# A helical minibinder against a MoaD family protein

Target, a bacterial MoaD family protein: MVSVRFYSLLRLMLGREVVELPWEAGETVRSLVQRAEQAVGSPLSRKLLDGDGVLHTGTIILVNRRNIHHLEGLETPIRDGDTVALFPPGAGG

Starting binder, 65 residues: QSEEQRALREGALRELADFAEVLKKDGRKFSPRVQEAIKKVEAGNLSDEEIREALRIFRDALNEL

Here is the predicted structure of the unmutated complex.
């Protein structure tokens, strides 16, 4: 199983803190976001990525507490048992 | 309107709490600035300026993970 944790405005939008998904071979952060979006029935990718499939400024994604900017970005491989944290761009303030 | 500002402030405070929780559970030692910001968030009663500064400090720290 892979845990996808929702923070900040995502937690409020979805009314949940986590979704557990079966791990699939070849999974990346990008494919996991798409699968999580389908599982929760809400447009996660629109909150996290722009129209070119690039992270919105201010989006933070951690894989096992490592920021994907130090890994392979959205193409970072996901392993069985991984925890992925999603922080959308802030509301400002 | 004050209602919109209140909603933005509540969202920012929730974001700060989420960031602080993640950073506290990380086994790494962060700079004194990060440690002080976590303490301010836990103590509460931050001004708007303190909230913005803490968000900046925490986002920088999360980008270092």
């Amino acid at each position: 199983m892979v845990s996808v944790r929702f923070y900040s405005l995502l937690r409020l939008m979805l009314g949940r803190e986590v979704v557990e998904l079966p791990w699939e071979a070849g999974e990346t952060v990008r494919s996991l976001v798409q699968r999580a979006e389908q599982a929760v029935g809400s447009p996660l990718s629109r909150k996290l990525l722009d129209g070119d499939g690039v992270l919105h400024t201010g989006t933070i994604i951690l894989v096992n507490r490592r920021n994907i900017h130090h890994l392979e970005g959205l193409e970072t491989p996901i392993r069985d048992g991984d925890t992925v944290a999603l922080f959308p761009p802030g509301a400002g303030g | 309107q004050s209602e919109e500002q209140r909603a933005l402030r509540e969202g920012a405070l929730r974001e700060l709490a989420d960031f602080a929780e993640v950073l506290k559970k990380d086994g790494r030692k962060f700079s004194p600035r990060v440690q002080e910001a976590i303490k301010k968030v836990e103590a509460g009663n931050l001004s708007d300026e303190e909230i913005r500064e803490a968000l900046r400090i925490f986002r920088d720290a999360l980008n270092e993970l």

The site on the target combined hydrophobic strand residues (I60, L62, F87) with a stretch running from Y7 to L12, a polar segment including R65, N67 and H70, and the loop around G90. The binder lay against it with its first helix, its third helix and its last residue. Both chains began with a leucine at position 62, and every change below refers to the binder.

All structures here were computed, and every gain, loss or neutral effect is an estimate rather than a measurement.

## The hydrophobic strands and their borders

The first mutant carried L62M. The binder's leucine, in helix 3, had rested on target I60, with a backbone hydrogen bond to N67. The mutant was predicted to bind more tightly and became the best design so far. Methionine kept both contacts and also reached target F87, probably because its longer, flexible side chain could span the two strand residues. Elsewhere, binder F19 met target I60 and binder D18 gained another hydrogen bond to target S8, while binder R59 lost its bond to the target's G58 backbone.

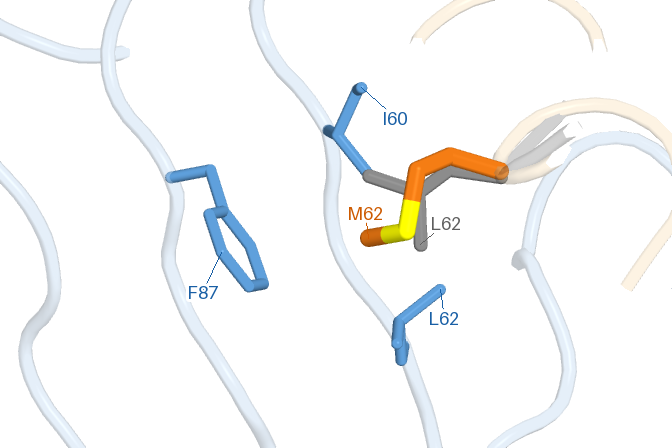
L62M, with the old side chain in gray, the new one in orange and target I60, L62 and F87 in blue. Each close-up shows one of several predicted models, with close polar atoms joined by dashes; a bond that most other predictions lack is treated as absent in the text.

D18Q+F19W+D26Q altered helix 1. D18 had packed against target Y7, hydrogen-bonded to S8 and formed a salt bridge with R11; F19 had covered target I60 and F87, and D26 had grazed R65. This mutant ranked lower. It could not be placed reliably on the target, so lost charge pairing and excess bulk are only possible explanations.

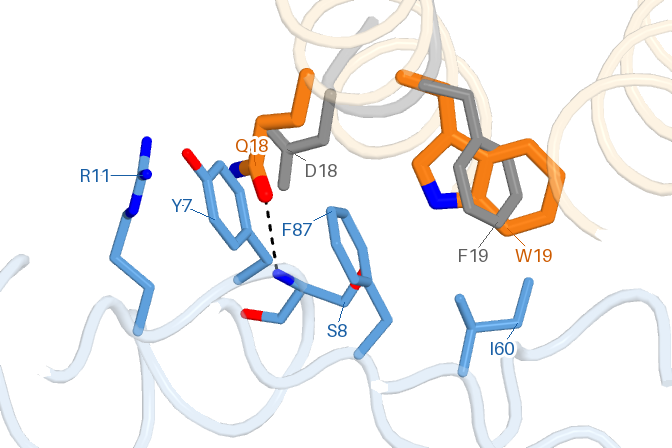
D18Q+F19W beside target Y7, S8, R11, I60 and F87.

At the binder's tail, E64T+L65D replaced a glutamate that brushed target H70 and a leucine that lay on target L62. The pair was predicted to diminish binding, and no dependable pose emerged. A carboxylate may be a poor partner for the target's leucine, though L65D was not tried alone.

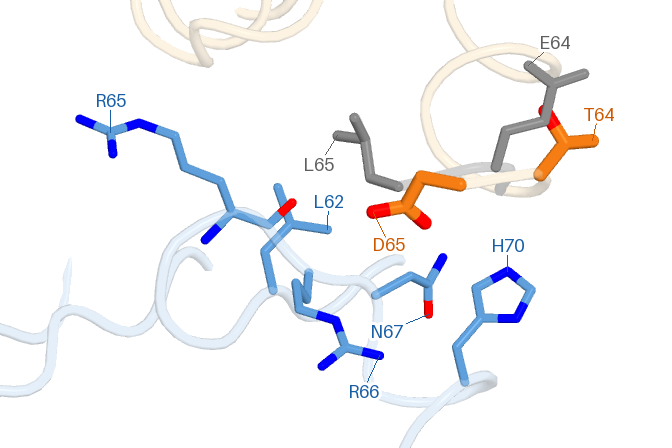
E64T+L65D near target L62, R65, R66, N67 and H70.

D18F+L65Y put aromatic rings in place of the aspartate facing target Y7, S8 and R11 and the leucine facing target L62. The mutant was predicted to bind more weakly. The binder shifted, bringing F18 onto target L62 and F87 and giving Y65 a backbone hydrogen bond to H70. New contacts formed earlier in helix 1, but binder V22 left target Y7 and F87, and binder M62 left F87. The new ring may have displaced useful packing.

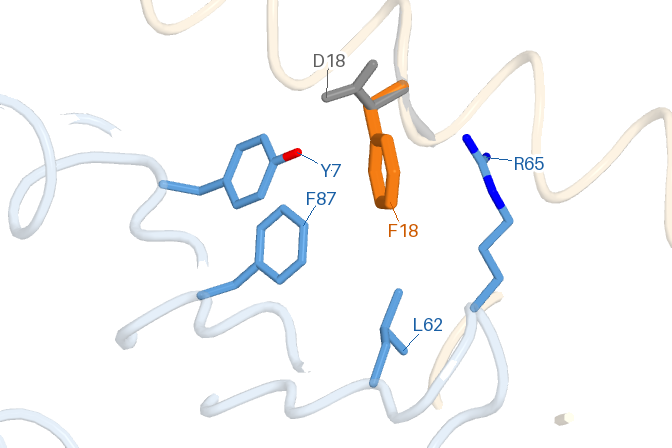
D18F among target Y7, L62, R65 and F87, with the old binder laid onto the new pose.

## The binder's tail and first helix

E64A shortened the glutamate at the fringe of target H70. The change was predicted to be neutral and was not kept. Alanine made the same marginal contact, suggesting that this side chain mattered little. Binder D18 also lost its extra hydrogen bond to target S8 without evident cost.

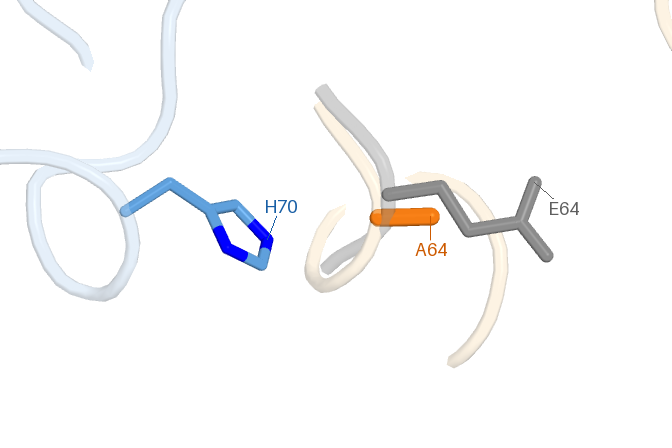
E64A next to target H70.

A12S added a hydroxyl to a helix 1 residue that had no lasting contact with the target. The ranking stayed about the same, and alanine was retained. Serine found no partner either, which probably explains the indifference.

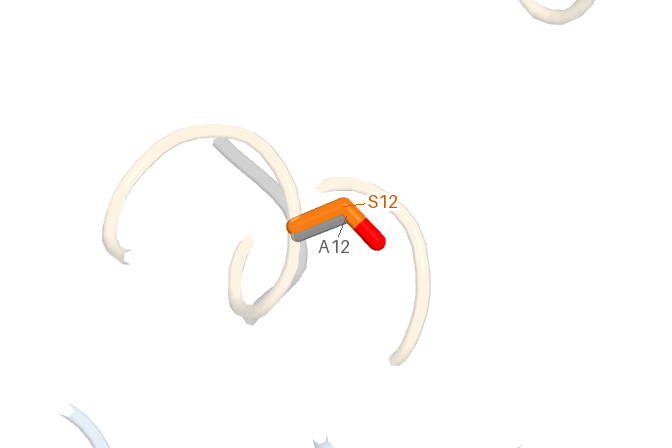
A12S, with no target residue close enough to draw.

In F19M+L65F, the old phenylalanine had touched target I60 and F87, and the old leucine target L62. The combination was predicted to be deleterious. M19 reached only F87, while F65 stayed on target L62. Binder E15 and R28 gained contacts with target S8 and R65, respectively, but D18 lost its extra hydrogen bond and binder R14 approached the like-charged target R11. Thinner packing or repulsion could have been responsible, and neither change can be singled out.

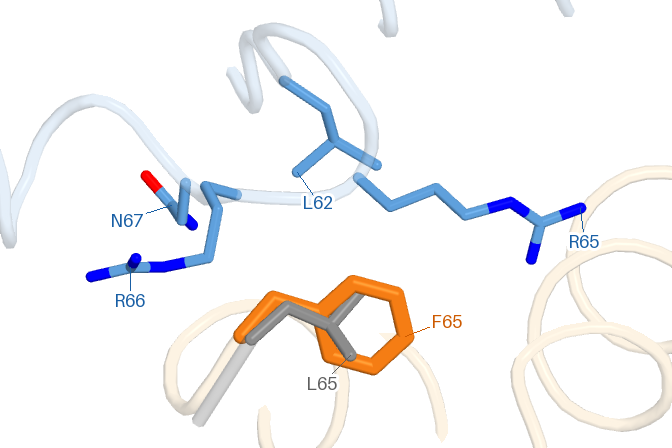
L65F beside target L62, R65, R66 and N67.

## Around target F87 and S8

M62H replaced the methionine that bridged target I60 and F87 and bonded to N67 through its backbone. This mutant ranked far lower, with no trustworthy placement. A rigid, polar imidazole probably suited this hydrophobic patch poorly.

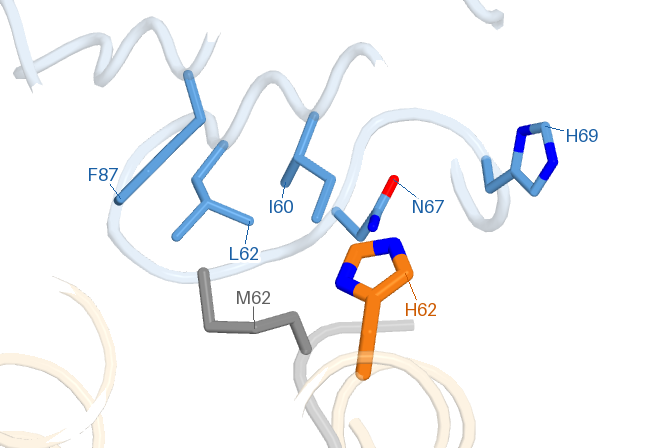
M62H laid onto the earlier design's pose, with target I60, L62, N67, H69 and F87.

D18Y changed only the aspartate that engaged target Y7, S8 and R11. Weaker binding was predicted, and the pose was uncertain. Like glutamine and phenylalanine before it, tyrosine is larger and uncharged, which suggests that this spot favored a short acid able to accept a backbone hydrogen bond while pairing with arginine.

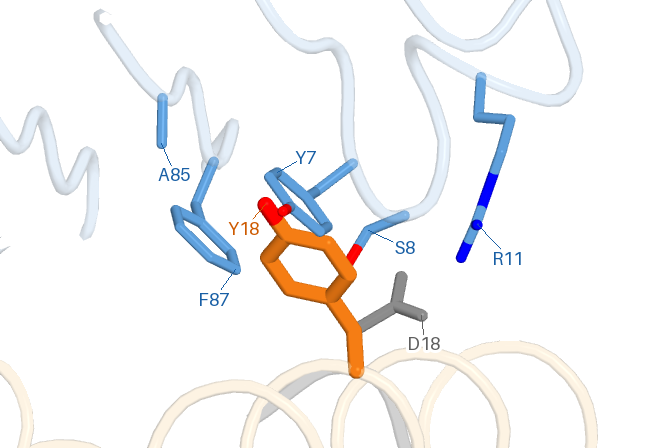
D18Y laid onto the earlier design's pose, with target Y7, S8, R11, A85 and F87.

R14V+E15H+R59P changed three residues that made only glancing contacts: R14 with target L12, E15 with target S8 and G90, and R59 with G90. The set was predicted to boost binding and joined L62M in the best design so far. V14 settled against target S8 and L12, while H15 hydrogen-bonded to S8 and leaned on both S8 and G90. P59 merely skimmed target I60, and D18 gave up its extra bond to S8. A closer fit along helix 1 is a plausible reason, although the three changes were not separated.

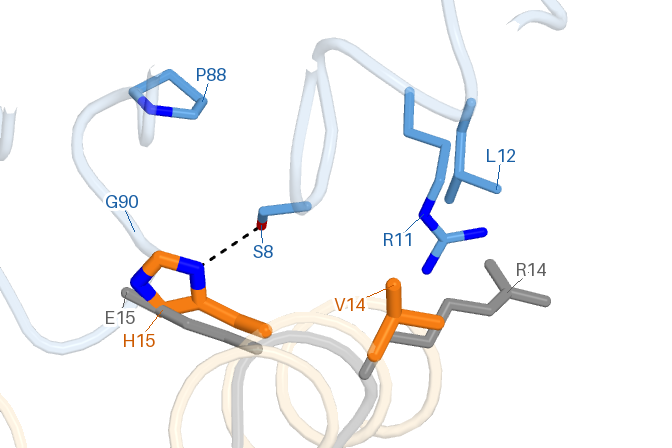
R14V+E15H with target S8, R11, L12, P88 and G90.

M62Q put an amide in place of the methionine side chain lying across target I60 and F87. The mutant was predicted to bind far more weakly and had no reliable pose. Glutamine resembles methionine in length and flexibility, so polarity was the likely problem, as with histidine.

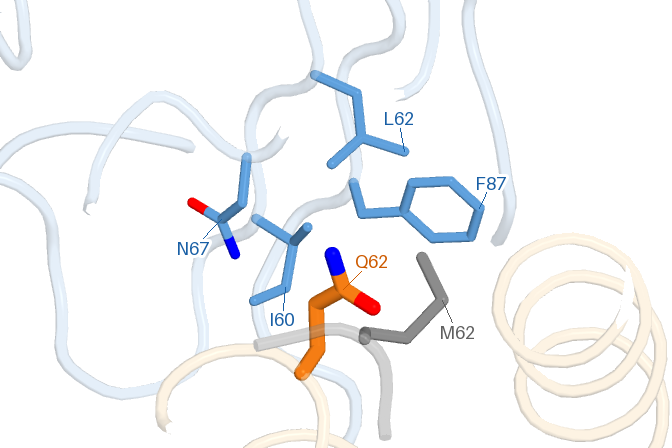
M62Q near target I60, L62, N67 and F87.

## Along the first helix

G11L+F19M changed a glycine with no steady target partner and the phenylalanine on target I60 and F87. The pair was predicted to be beneficial, and both changes were carried forward. L11 reached target L9 and A91, while M19 again touched only F87. Because F19M had also appeared in a lower-ranking mutant, the new leucine packing is the more tempting explanation, but neither change was tested alone.

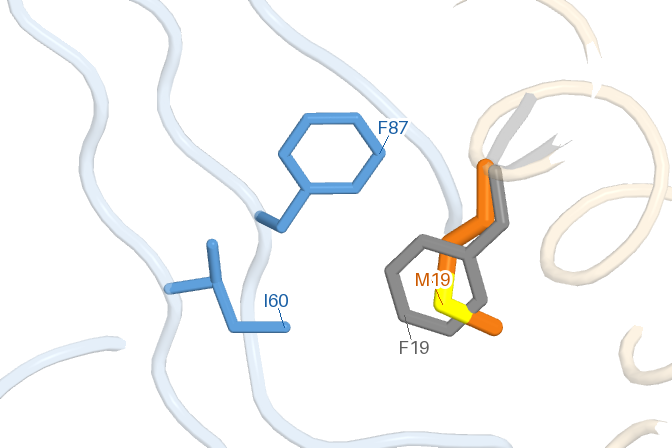
F19M beside target I60 and F87.

M19W then enlarged the methionine resting on target F87. It ranked far lower than the best design so far. Tryptophan kept F87 and added target G90, so the contacts do not explain the drop. Its bulk may have been hard to accommodate where phenylalanine and methionine had both fitted.

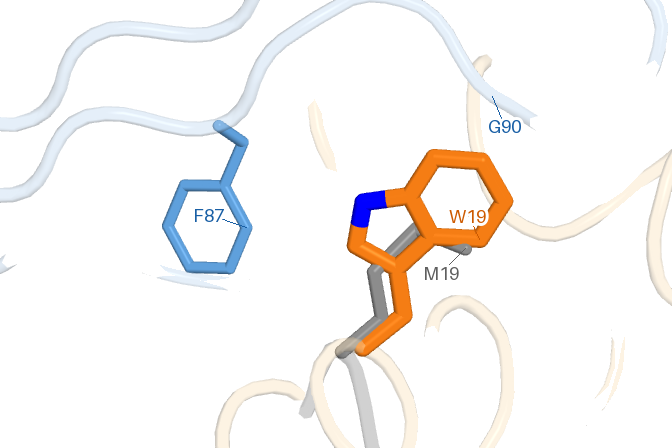
M19W with target F87 and G90.

E21K+V34T altered residues in helices 1 and 2, neither in steady contact with the target. Predicted binding was essentially unchanged, and the pair was left behind. Neither new side chain engaged the target, which probably explains why even a charge reversal made little difference.

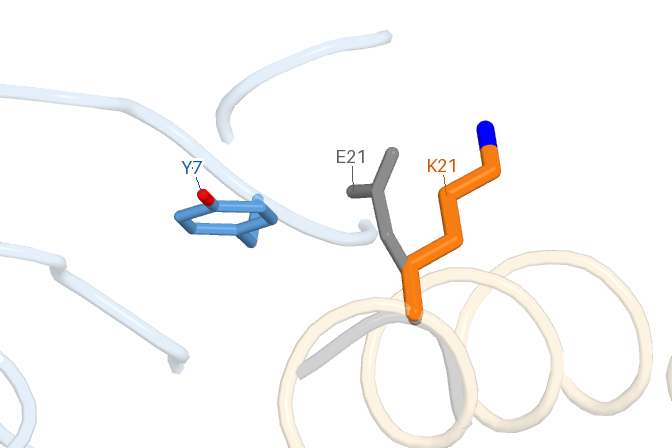
E21K with target Y7.

## Around target R65, N67 and Y7

In K25Y+D26W+M62N, the old lysine had brushed target R65, the aspartate had formed a salt bridge with it, and the methionine had spanned target I60 and F87. The set was predicted to diminish binding greatly. Both new rings lay against R65, but the salt bridge was gone. N62 kept target I60 and the backbone bond to N67 but lost F87, and binder L65 lost its own backbone bond to N67. The result fits the earlier polar changes at position 62, though the rings may have contributed.

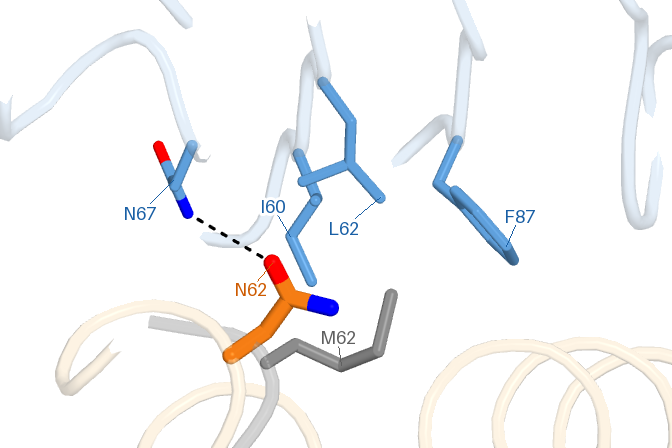
M62N among target I60, L62, N67 and F87.

D18T+P59W+N63H replaced the aspartate at target Y7, S8 and R11, the proline near target I60, and an asparagine that hydrogen-bonded to target N67 and, through its backbone, H70. The combination was predicted to be strongly deleterious, and its placement was unresolved. Disturbing polar contacts on both helices at once is a plausible cause, but the tryptophan's part is unknown.

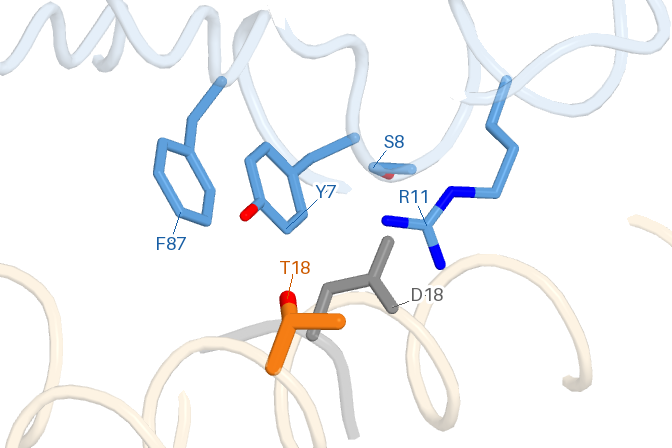
D18T beside target Y7, S8, R11 and F87.

## The whole interface

The best design overall carried G11L+R14V+E15H+F19M+R59P+L62M. It ranked far higher than the starting binder, and its interface was predicted with confidence.

Final binder: QSEEQRALRELALVHLADMAEVLKKDGRKFSPRVQEAIKKVEAGNLSDEEIREALRIFPDAMNEL

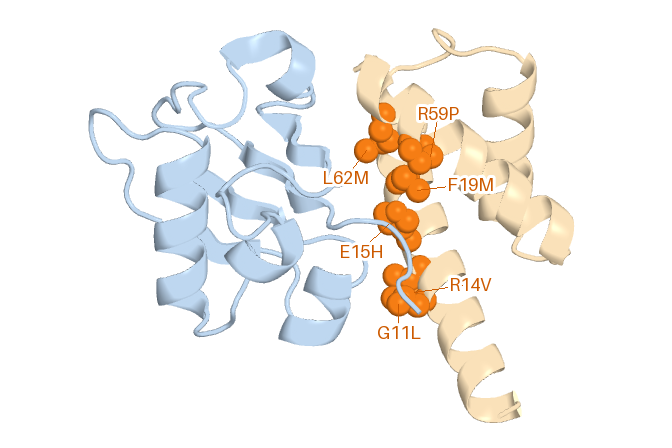
The final complex, with the target in pale blue, the binder in pale orange and the side chains that differ from the start as orange spheres.

The predictions favor nonpolar cover for the target's strands: binder M62 across target I60 and F87, M19 on F87, V22 on Y7 and F87, and L65 on target L62. Methionine was the preferred residue among those tried at binder position 62. Along helix 1, the favored design added aliphatic L11 against target L9 and A91, V14 against target L12, and H15, a ring that could both pack and hydrogen-bond at target S8. These arrived in groups, so their individual value is uncertain.

Around that packing, the predictions favor keeping a short acid at binder position 18 for the target's S8 backbone and R11. They also support retaining binder D26 opposite target R65 and binder N63 opposite target N67, though that evidence comes only from combined changes.

The predictions argue against polar side chains at binder position 62, tryptophan at 19 and large uncharged residues at 18, and more tentatively against acidic or aromatic residues at 65. The changes tried at 12, 21, 34 and 64, which made little or no contact with the target, were predicted to be neutral.